# Variants of a nanobody against an Alphaproteobacteria toxin

The target was a toxin from Alphaproteobacteria.

Target sequence: MSSGDAGPYRLAPRALDDLDDIWRFSAETWSIEQADRYIDELERVFEMIAAMPTLARERSEFTPPVRIHVHESHLIIYTIAAGYIAILRLLGGRQDWVSVLKAADL

Starting nanobody, numbered sequentially rather than by an antibody scheme: EVQLVESGGGLVQPGGSLTLSCAASGFTFSSLDMAWYRQAPGKKRELVAFISDEGIKYYMDSVKGRFTISRDNAKNSVYLQMNSLRAEDTAVYYCAAQSAEEARSSWGQGTLVTVSS

Predicted complex (target, then binder):
Amino acid sequence: MSSGDAGPYRLAPRALDDLDDIWRFSAETWSIEQADRYIDELERVFEMIAAMPTLARERSEFTPPVRIHVHESHLIIYTIAAGYIAILRLLGGRQDWVSVLKAADL
Amino acid sequence: EVQLVESGGGLVQPGGSLTLSCAASGFTFSSLDMAWYRQAPGKKRELVAFISDEGIKYYMDSVKGRFTISRDNAKNSVYLQMNSLRAEDTAVYYCAAQSAEEARSSWGQGTLVTVSS
Repeated sequence: MSSGDAGPYRLAPRALDDLDDIWRFSAETWSIEQADRYIDELERVFEMIAAMPTLARERSEFTPPVRIHVHESHLIIYTIAAGYIAILRLLGGRQDWVSVLKAADL
Repeated sequence: EVQLVESGGGLVQPGGSLTLSCAASGFTFSSLDMAWYRQAPGKKRELVAFISDEGIKYYMDSVKGRFTISRDNAKNSVYLQMNSLRAEDTAVYYCAAQSAEEARSSWGQGTLVTVSS
């Protein structure tokens, strides 16, 4: 979870909403404990991305271009900003994420 | 679907070495990001090492300098060379593959590494 001390990554407002949706779905499906663990795991993945922002290729077929890293059943949509990684969306692999990105619903 | 088979785990003394292997099938290996995770009893699963399809590597702090991840695209395999093993490295180690095209991760069955005198 993002703290009050700015890290090398920041979640955009839509990504914060996505993260909350993931937590609620996980809590309802498995347990609050499992939901908390999965969110913590995602935050560790955000830290990895921030340490090596180019680990995923830039996808120029989208406007704006984005980078996509997959963790479990979720896609982490991000860009490299000046001095930090902007996490734009967290999308489910079973949803039509291609259409979401083509519509720039970021 | 990607299928992953780990091997190379076993019992080793502190300070010893092991090489873990993971063979992948069922997808174009060169387009996969690969990772090793580990889980000790009662602990959270944690990322140990990651290697992108282009060879960009990442390691957790506690294994930097001791572990080396590598891939051989001709053999559809990823490896974890573990040197200077410590008791705290004892865990089941899992190979993971990540495909943005498939929008999912795949996992192997795990291989046990025990570091004990």

All structures and outcomes were computed predictions, and none was measured in the laboratory.

## S31D

Binder Ser31, in CDR1, had no lasting contact with the target. The sequence containing S31D was predicted to bind about as tightly as the start, which remained the working design. Asp31 also stayed clear of the target, which probably explained the tolerance, although binder Gln98 lost its hydrogen bond to the backbone of target Val70.

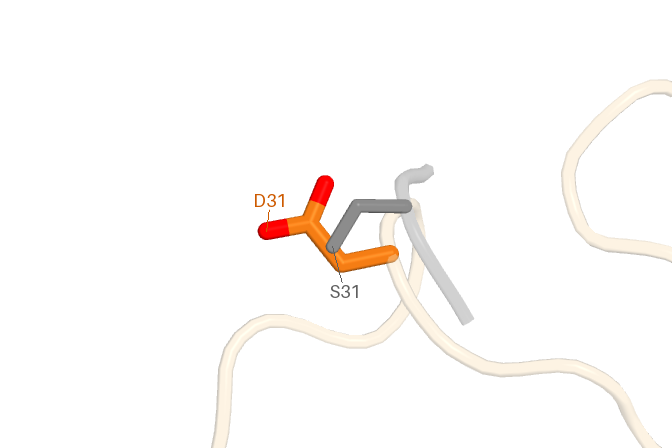
S31D, with no target residue near enough to draw; close-ups show old side chains in gray, new ones in orange and target residues in blue. Only one of the repeated predictions is pictured each time, with dashes for its possible hydrogen bonds; the text follows the consensus of the predictions, so the two can differ.

## K57T

Binder Lys57, in CDR2, only grazed target Met52. Taken on its own, K57T appeared neutral for predicted binding and was not kept. Thr57 grazed the same residue, while binder Ser105 no longer rested against target Glu72. Neither the length nor the charge of the lysine seemed important.

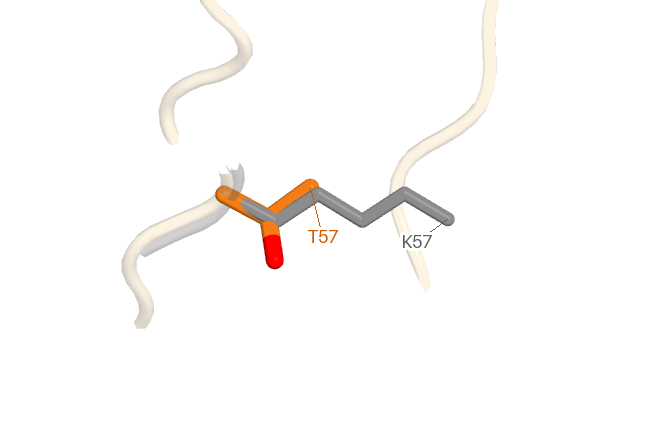
The K57T replacement, with no target residue within drawing distance.

## D53K

Binder Asp53, in CDR2, formed a salt bridge with target Arg57. The predicted effect of D53K on binding was negative, so the aspartate stayed. The variant could not be placed reliably on the target. Reversing the charge probably turned attraction to the arginine into repulsion.

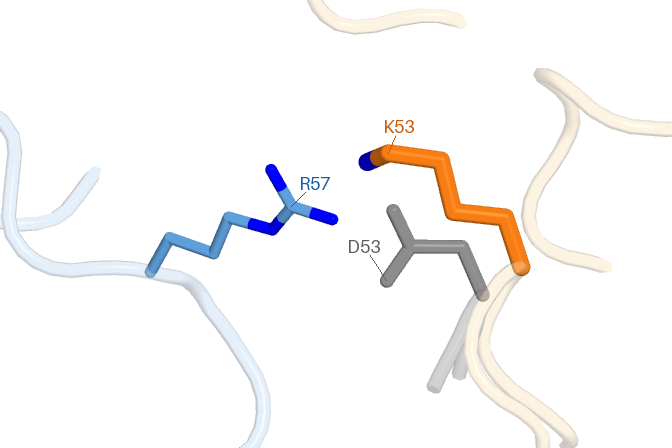
D53K beside target Arg57.

## A100W and R104Y

In the binder's CDR3, Ala100 lightly touched target Arg59, Ile68, Val70 and Trp97, and Arg104 brushed target Val70 and Glu72. Once A100W and R104Y were introduced, the modelled interaction persisted essentially unaltered, and neither was retained. Trp100 lay against target Arg59, Ile68 and Trp97, while Tyr104 remained peripheral. There was apparently room for a large ring at position 100, but the pair brought no net benefit.

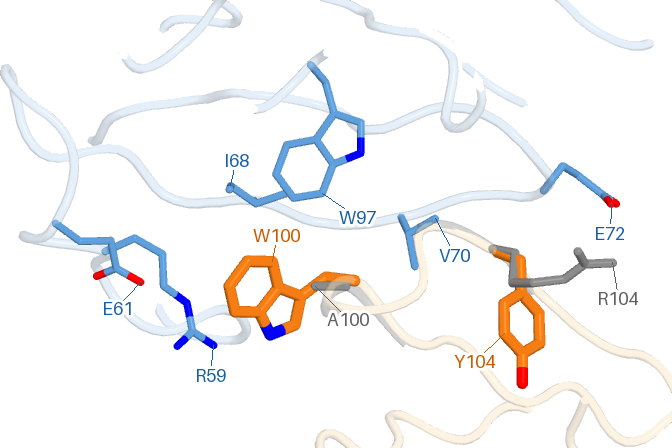
A100W and R104Y with target Arg59, Glu61, Ile68, Val70, Glu72 and Trp97.

## S52T and Y58W

In CDR2, binder Ser52 skimmed target Leu55, and binder Tyr58 packed against target Met48 and Met52. The sequence containing S52T and Y58W was predicted to bind far more loosely and was discarded. No dependable complex emerged. The larger indole may have fitted poorly against the methionines, although this variant did not separate the two replacements.

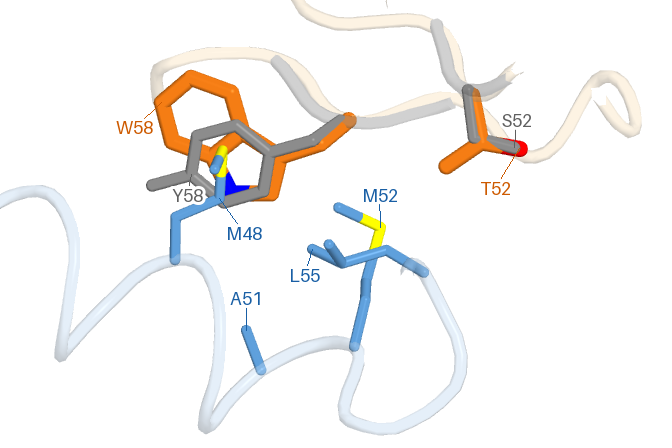
S52T and Y58W laid onto the earlier pose, with target Met48, Ala51, Met52 and Leu55.

## D33N, F50I, S52N and I56Y

Binder Asp33, in CDR1, grazed target His69. In CDR2, Phe50 lay against target Met48, Leu55 and His69, Ser52 skimmed target Leu55, and Ile56 rested on target Met52 and Thr54. Taken together, D33N, F50I, S52N and I56Y appeared binding-neutral in the prediction, leaving the working design unchanged.

Ile50 retained only target Leu55, Tyr56 retained only target Met52, and Asn33 had no stable partner. Binder Gln98 also lost its hydrogen bond to target Val70. Asn52, however, packed against target Leu55 and hydrogen-bonded to its backbone, which may have offset the losses.

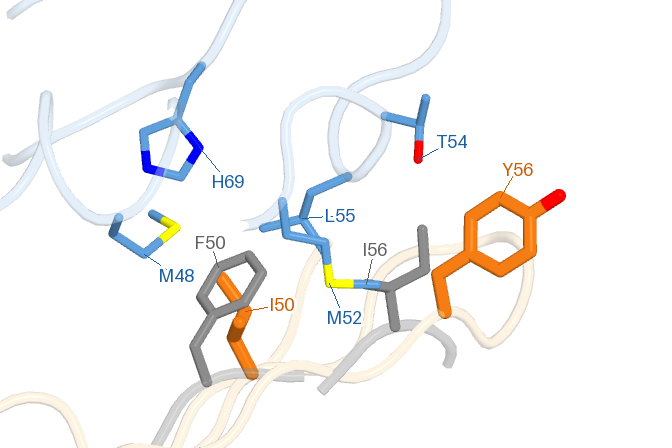
F50I and I56Y with target Met48, Met52, Thr54, Leu55 and His69.

## D53N, Y58K, A103R and R104K

Binder Asp53 paired with target Arg57, and Tyr58 covered target Met48 and Met52. In CDR3, Ala103 sat against target Leu75, Gly93 and Trp97, next to the binder's peripheral Arg104. The computed effect of D53N, Y58K, A103R and R104K on binding was strongly negative, and the set was dropped. Its binding geometry was uncertain. Plausible causes were the removal of an acidic partner for the arginine and the placement of positive charges against nonpolar surfaces.

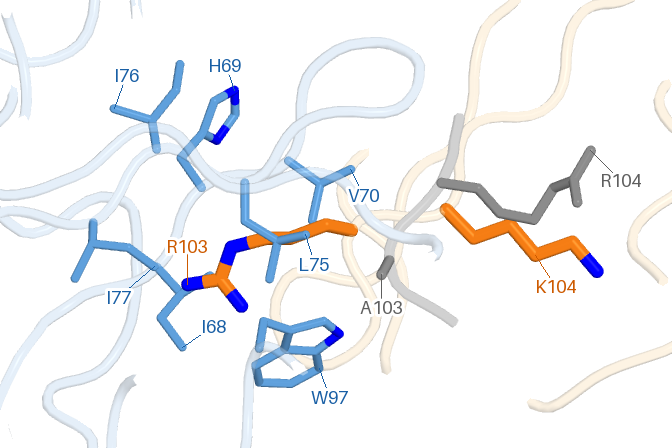
A103R and R104K laid onto the earlier pose, near target Ile68, Val70, Leu75 and Trp97.

## S52V and Q98D

Binder Ser52 made slight contact with target Leu55, and Gln98, in CDR3, hydrogen-bonded to the backbone of target Val70. Once S52V and Q98D were introduced, the predicted interaction weakened sharply, and both were rejected. No reliable pose was obtained. Aspartate is shorter than glutamine and cannot donate a side-chain hydrogen bond, but earlier variants had lost that bond harmlessly. The new charge, or the branched Val52, may therefore have mattered more.

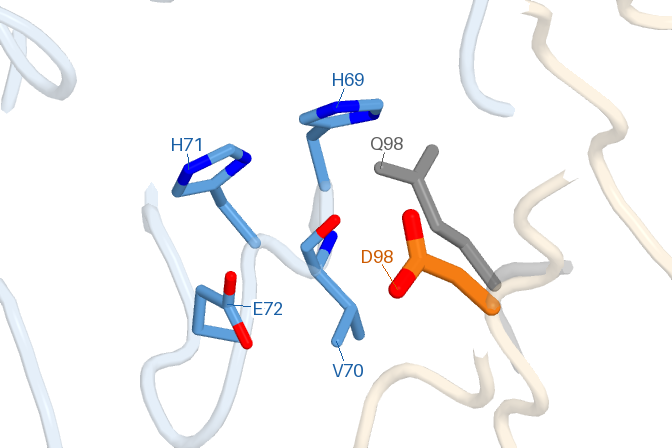
Q98D laid onto the earlier pose, with target His69, Val70, His71 and Glu72.

## E54W and S105L

Binder Glu54, in CDR2, formed a salt bridge with target Arg57. Ser105, in CDR3, nestled against target Glu72 and hydrogen-bonded to its backbone. The sequence containing E54W and S105L was predicted to bind much more loosely and was set aside. Its contacts could not be assigned. Tryptophan removed a complementary charge, and leucine may have crowded the close approach of the two backbones; either could have caused the decline.

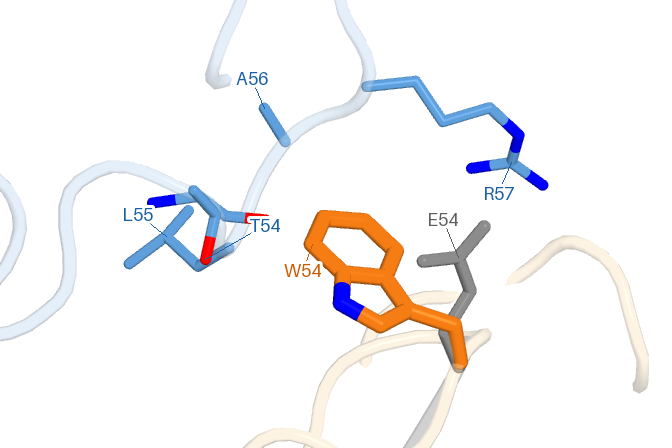
E54W laid onto the earlier pose, with target Thr54, Leu55, Ala56 and Arg57.

## I56T

Binder Ile56 rested on target Met52 and Thr54. Taken on its own, I56T appeared to disfavor predicted binding strongly, so isoleucine was retained. The variant had no well-defined position on the target. Threonine is branched like isoleucine but smaller and more polar, suggesting that this design depended on nonpolar contact with the methionine.

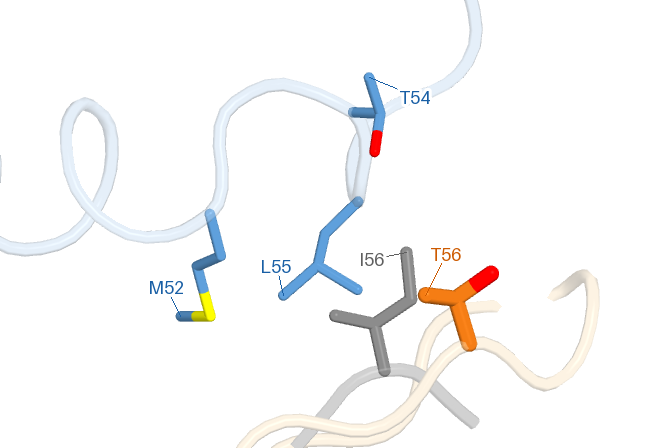
I56T with target Met52, Thr54 and Leu55.

## F50N and Y58R

Binder Phe50 contacted target Met48, Leu55 and His69, and Tyr58 contacted target Met48 and Met52. The modelled effect of F50N and Y58R on binding was negative, and the working design stood. The complex was too uncertain to inspect. Exchanging both aromatic rings for polar or charged groups probably left the target's hydrophobic patch poorly matched.

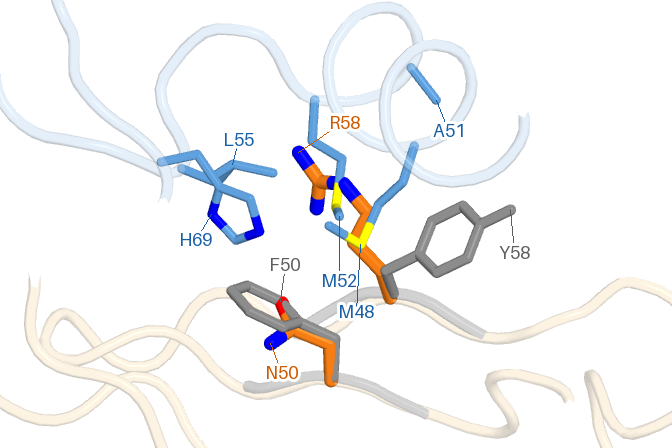
F50N and Y58R laid onto the earlier pose, with target Met48, Ala51, Met52, Leu55 and His69.

## Y58I

The ring of binder Tyr58 lay across target Met48 and Met52. Once Y58I was introduced, the computed interaction weakened greatly, and the replacement was not kept. No trustworthy arrangement was found. Hydrophobicity alone seemed insufficient, perhaps because a short, branched side chain could not offer the methionines a flat aromatic face.

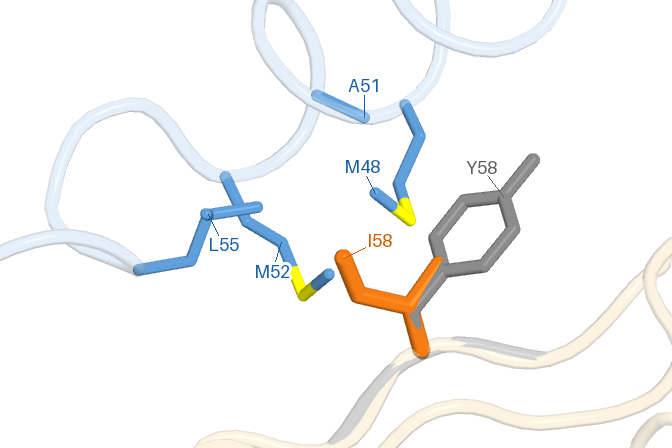
Y58I laid onto the earlier pose, with target Met48, Ala51, Met52 and Leu55.

## D53W, Y58V, R104K and S105W

Binder Asp53 engaged target Arg57, Tyr58 the target methionines, and Ser105 target Glu72, while binder Arg104 lay at the margin. The sequence containing D53W, Y58V, R104K and S105W was predicted to bind far less tightly and was discarded. It gave no credible complex. A charge pair, aromatic packing and backbone hydrogen bonding were all put at risk, so no single cause could be identified.

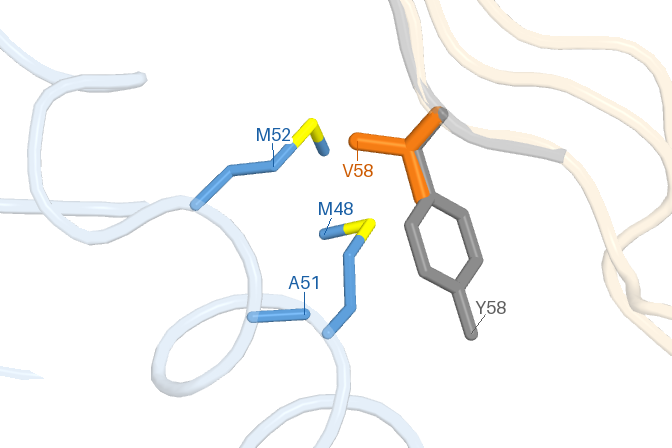
Y58V laid onto the earlier pose, with target Met48, Ala51 and Met52.

## Y58W

This variant changed only binder Tyr58, the partner of target Met48 and Met52. On its own, Y58W appeared to disfavor modelled binding strongly, and tyrosine stayed. The binder's placement was unresolved. Y58W was thus enough to account for the earlier loss alongside S52T, and the site seemed to need tyrosine's size or hydroxyl, beyond aromatic character alone.

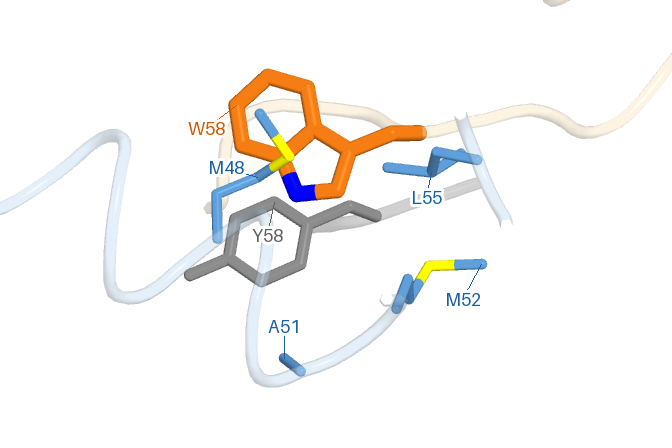
Y58W with target Met48, Ala51, Met52 and Leu55.

## I56S, A100V, A103V and R104S

Binder Ile56 lay on target Met52 and Thr54, and Ala103 on target Leu75, Gly93 and Trp97; binder Ala100 and Arg104 made only glancing contacts. The predicted effect of I56S, A100V, A103V and R104S on binding was positive, and this variant became the working design.

Val100 packed against target Arg59, Ile68, Val70 and Trp97, and Val103 additionally reached target Ser73 and His74. Ser56 had no lasting contact, and Ser104 stayed marginal. The pose shifted, bringing binder Leu47 onto target Met52 and binder Tyr58 onto target Leu55, while framework Lys44 and Arg45 lost their salt bridges to the target. Fuller nonpolar packing by CDR3 may have outweighed the losses, although no replacement was isolated.

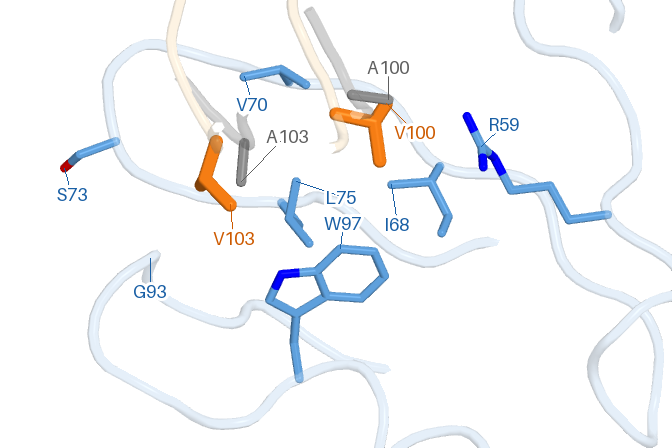
A100V and A103V with target Arg59, Ile68, Val70, Ser73, Leu75, Gly93 and Trp97.

## F50L, Y58W, Y59G and S105Y

In the new working design, Phe50 touched target Leu55, Tyr58 touched target Met52 and Leu55, and Ser105 hydrogen-bonded to the backbone of target Glu72. Tyr59, in CDR2, had no regular partner. Once F50L, Y58W, Y59G and S105Y were introduced, the predicted interaction weakened severely, and none was carried forward. No pose could be trusted. Y58W was a likely contributor, given its earlier effect alone.

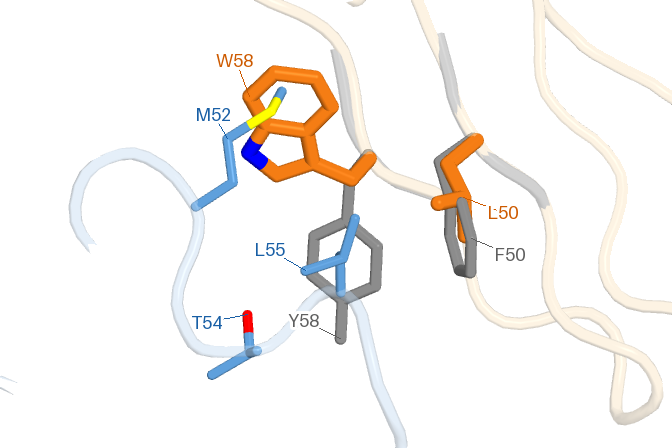
F50L and Y58W laid onto the earlier pose, with target Met52, Thr54 and Leu55.

## S56I

Binder Ser56 made no persistent target contact, and S56I restored the starting residue. The sequence containing it was predicted to bind more tightly and became the working design.

Ile56 packed against target Met52 and Leu55. Binder Arg45, Phe50 and Tyr58 regained target Glu72, His69 and Met48, respectively, while binder Leu47, Tyr58 and Val100 lost target Met52, Leu55 and Arg59. As with I56T, the patch seemed to prefer a nonpolar side chain to a small polar one, implying that the earlier gain had come despite I56S.

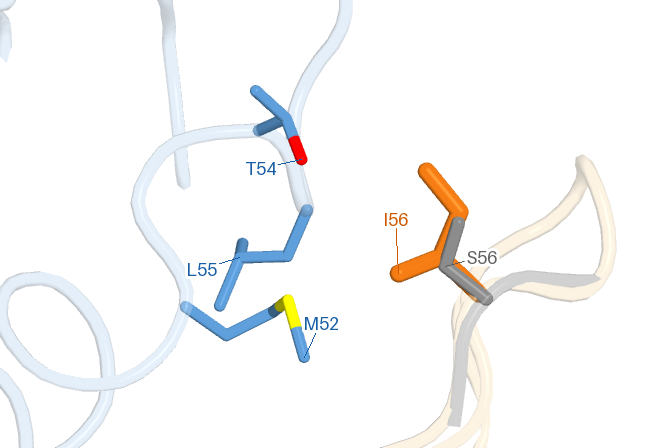
S56I, with the old binder laid onto the new pose, beside target Met52, Thr54 and Leu55.

## V103A

Binder Val103 contacted target Ser73, His74, Leu75, Gly93 and Trp97. Taken on its own, V103A appeared neutral for computed binding, so valine remained. Ala103 kept only target Leu75 and Gly93. Binder Val100 traded target Trp97 for Arg59, and binder Glu54 and Gln98 lost packing against target Arg57 and Val70, respectively. The broader contact of Val103 apparently contributed little.

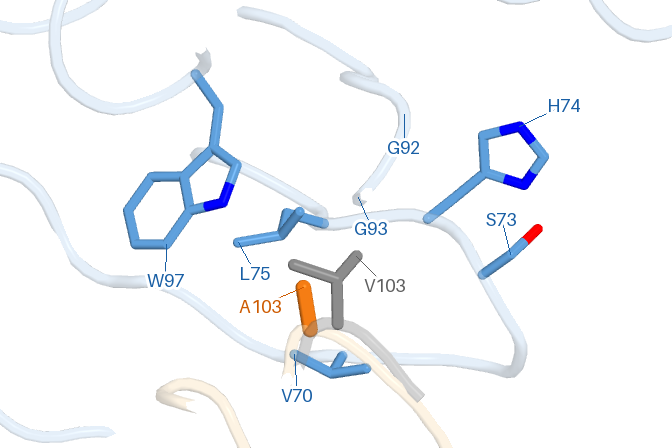
V103A with target Val70, Ser73, His74, Leu75, Gly92, Gly93 and Trp97.

## E102L and V103A

Binder Glu102, in CDR3, had no sustained target contact, whereas Val103 lay against target Ser73, His74, Leu75, Gly93 and Trp97. The predicted effect of E102L and V103A on binding was positive, and both entered the working design.

Leu102 also lacked a stable partner, and Ala103 packed only against target Gly93. Binder Val100 regained target Arg59, and binder Gln98 lost its hydrogen bond to target Val70. Because V103A alone had been neutral, the gain pointed to E102L, at least alongside Ala103. The contacts did not explain it; altered loop shape or charge was a possibility.

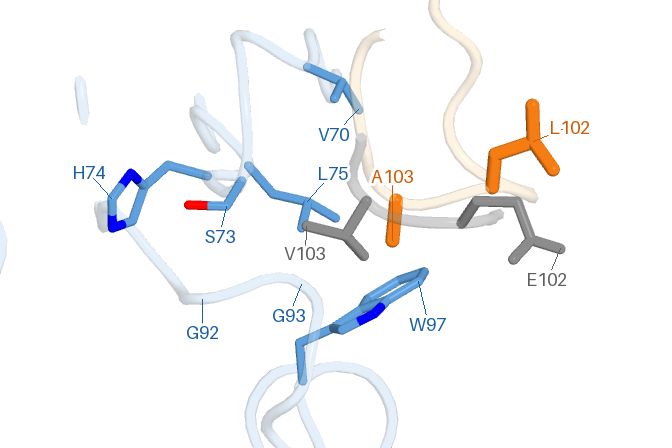
E102L and V103A with target Val70, Ser73, His74, Leu75, Gly92, Gly93 and Trp97.

## The resulting design and the target's preferences

The last variant was the best overall. It differed from the start by A100V, E102L and R104S, had a confidently modelled interface, and was predicted to bind far better.

Final sequence: EVQLVESGGGLVQPGGSLTLSCAASGFTFSSLDMAWYRQAPGKKRELVAFISDEGIKYYMDSVKGRFTISRDNAKNSVYLQMNSLRAEDTAVYYCAAQSVELASSSWGQGTLVTVSS

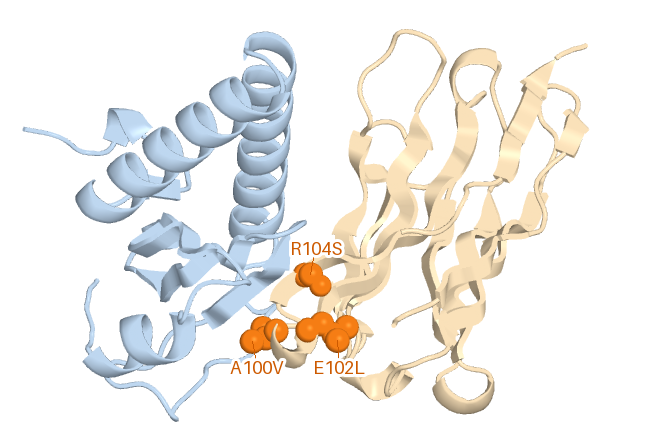
The whole final complex, with the target in pale blue, the binder in pale orange and side chains that differ from the start as orange spheres.

The predictions favored covering the target's hydrophobic patch at Met48, Met52 and Leu55 with binder Leu47, Phe50, Ile56 and Tyr58. Single replacements supported tyrosine at 58 and a sizable nonpolar residue at 56 most clearly, although Ile50 and Tyr56 were tolerated in one combination. Complementary charges flanked this core: binder Asp53 and Glu54 met target Arg57, while the unvaried framework residues Lys44 and Arg45 met target Asp40, Glu41 and Glu72.

In CDR3, the favored design set Val100 against target Arg59, Ile68, Val70 and Trp97, and Gln98 against target Val70. The small Ser105 and framework Trp107 hydrogen-bonded to target Glu72. Alanine or valine served at 103, position 104 appeared permissive, and leucine seemed preferable to glutamate at 102.

The predictions argued against a positive charge at binder position 53, small polar residues at 56 and every tested replacement of Tyr58. Aspartate at 98, arginine at 103, tryptophan at 54 and bulky residues at 105 also warranted caution, although each was tested only alongside other changes.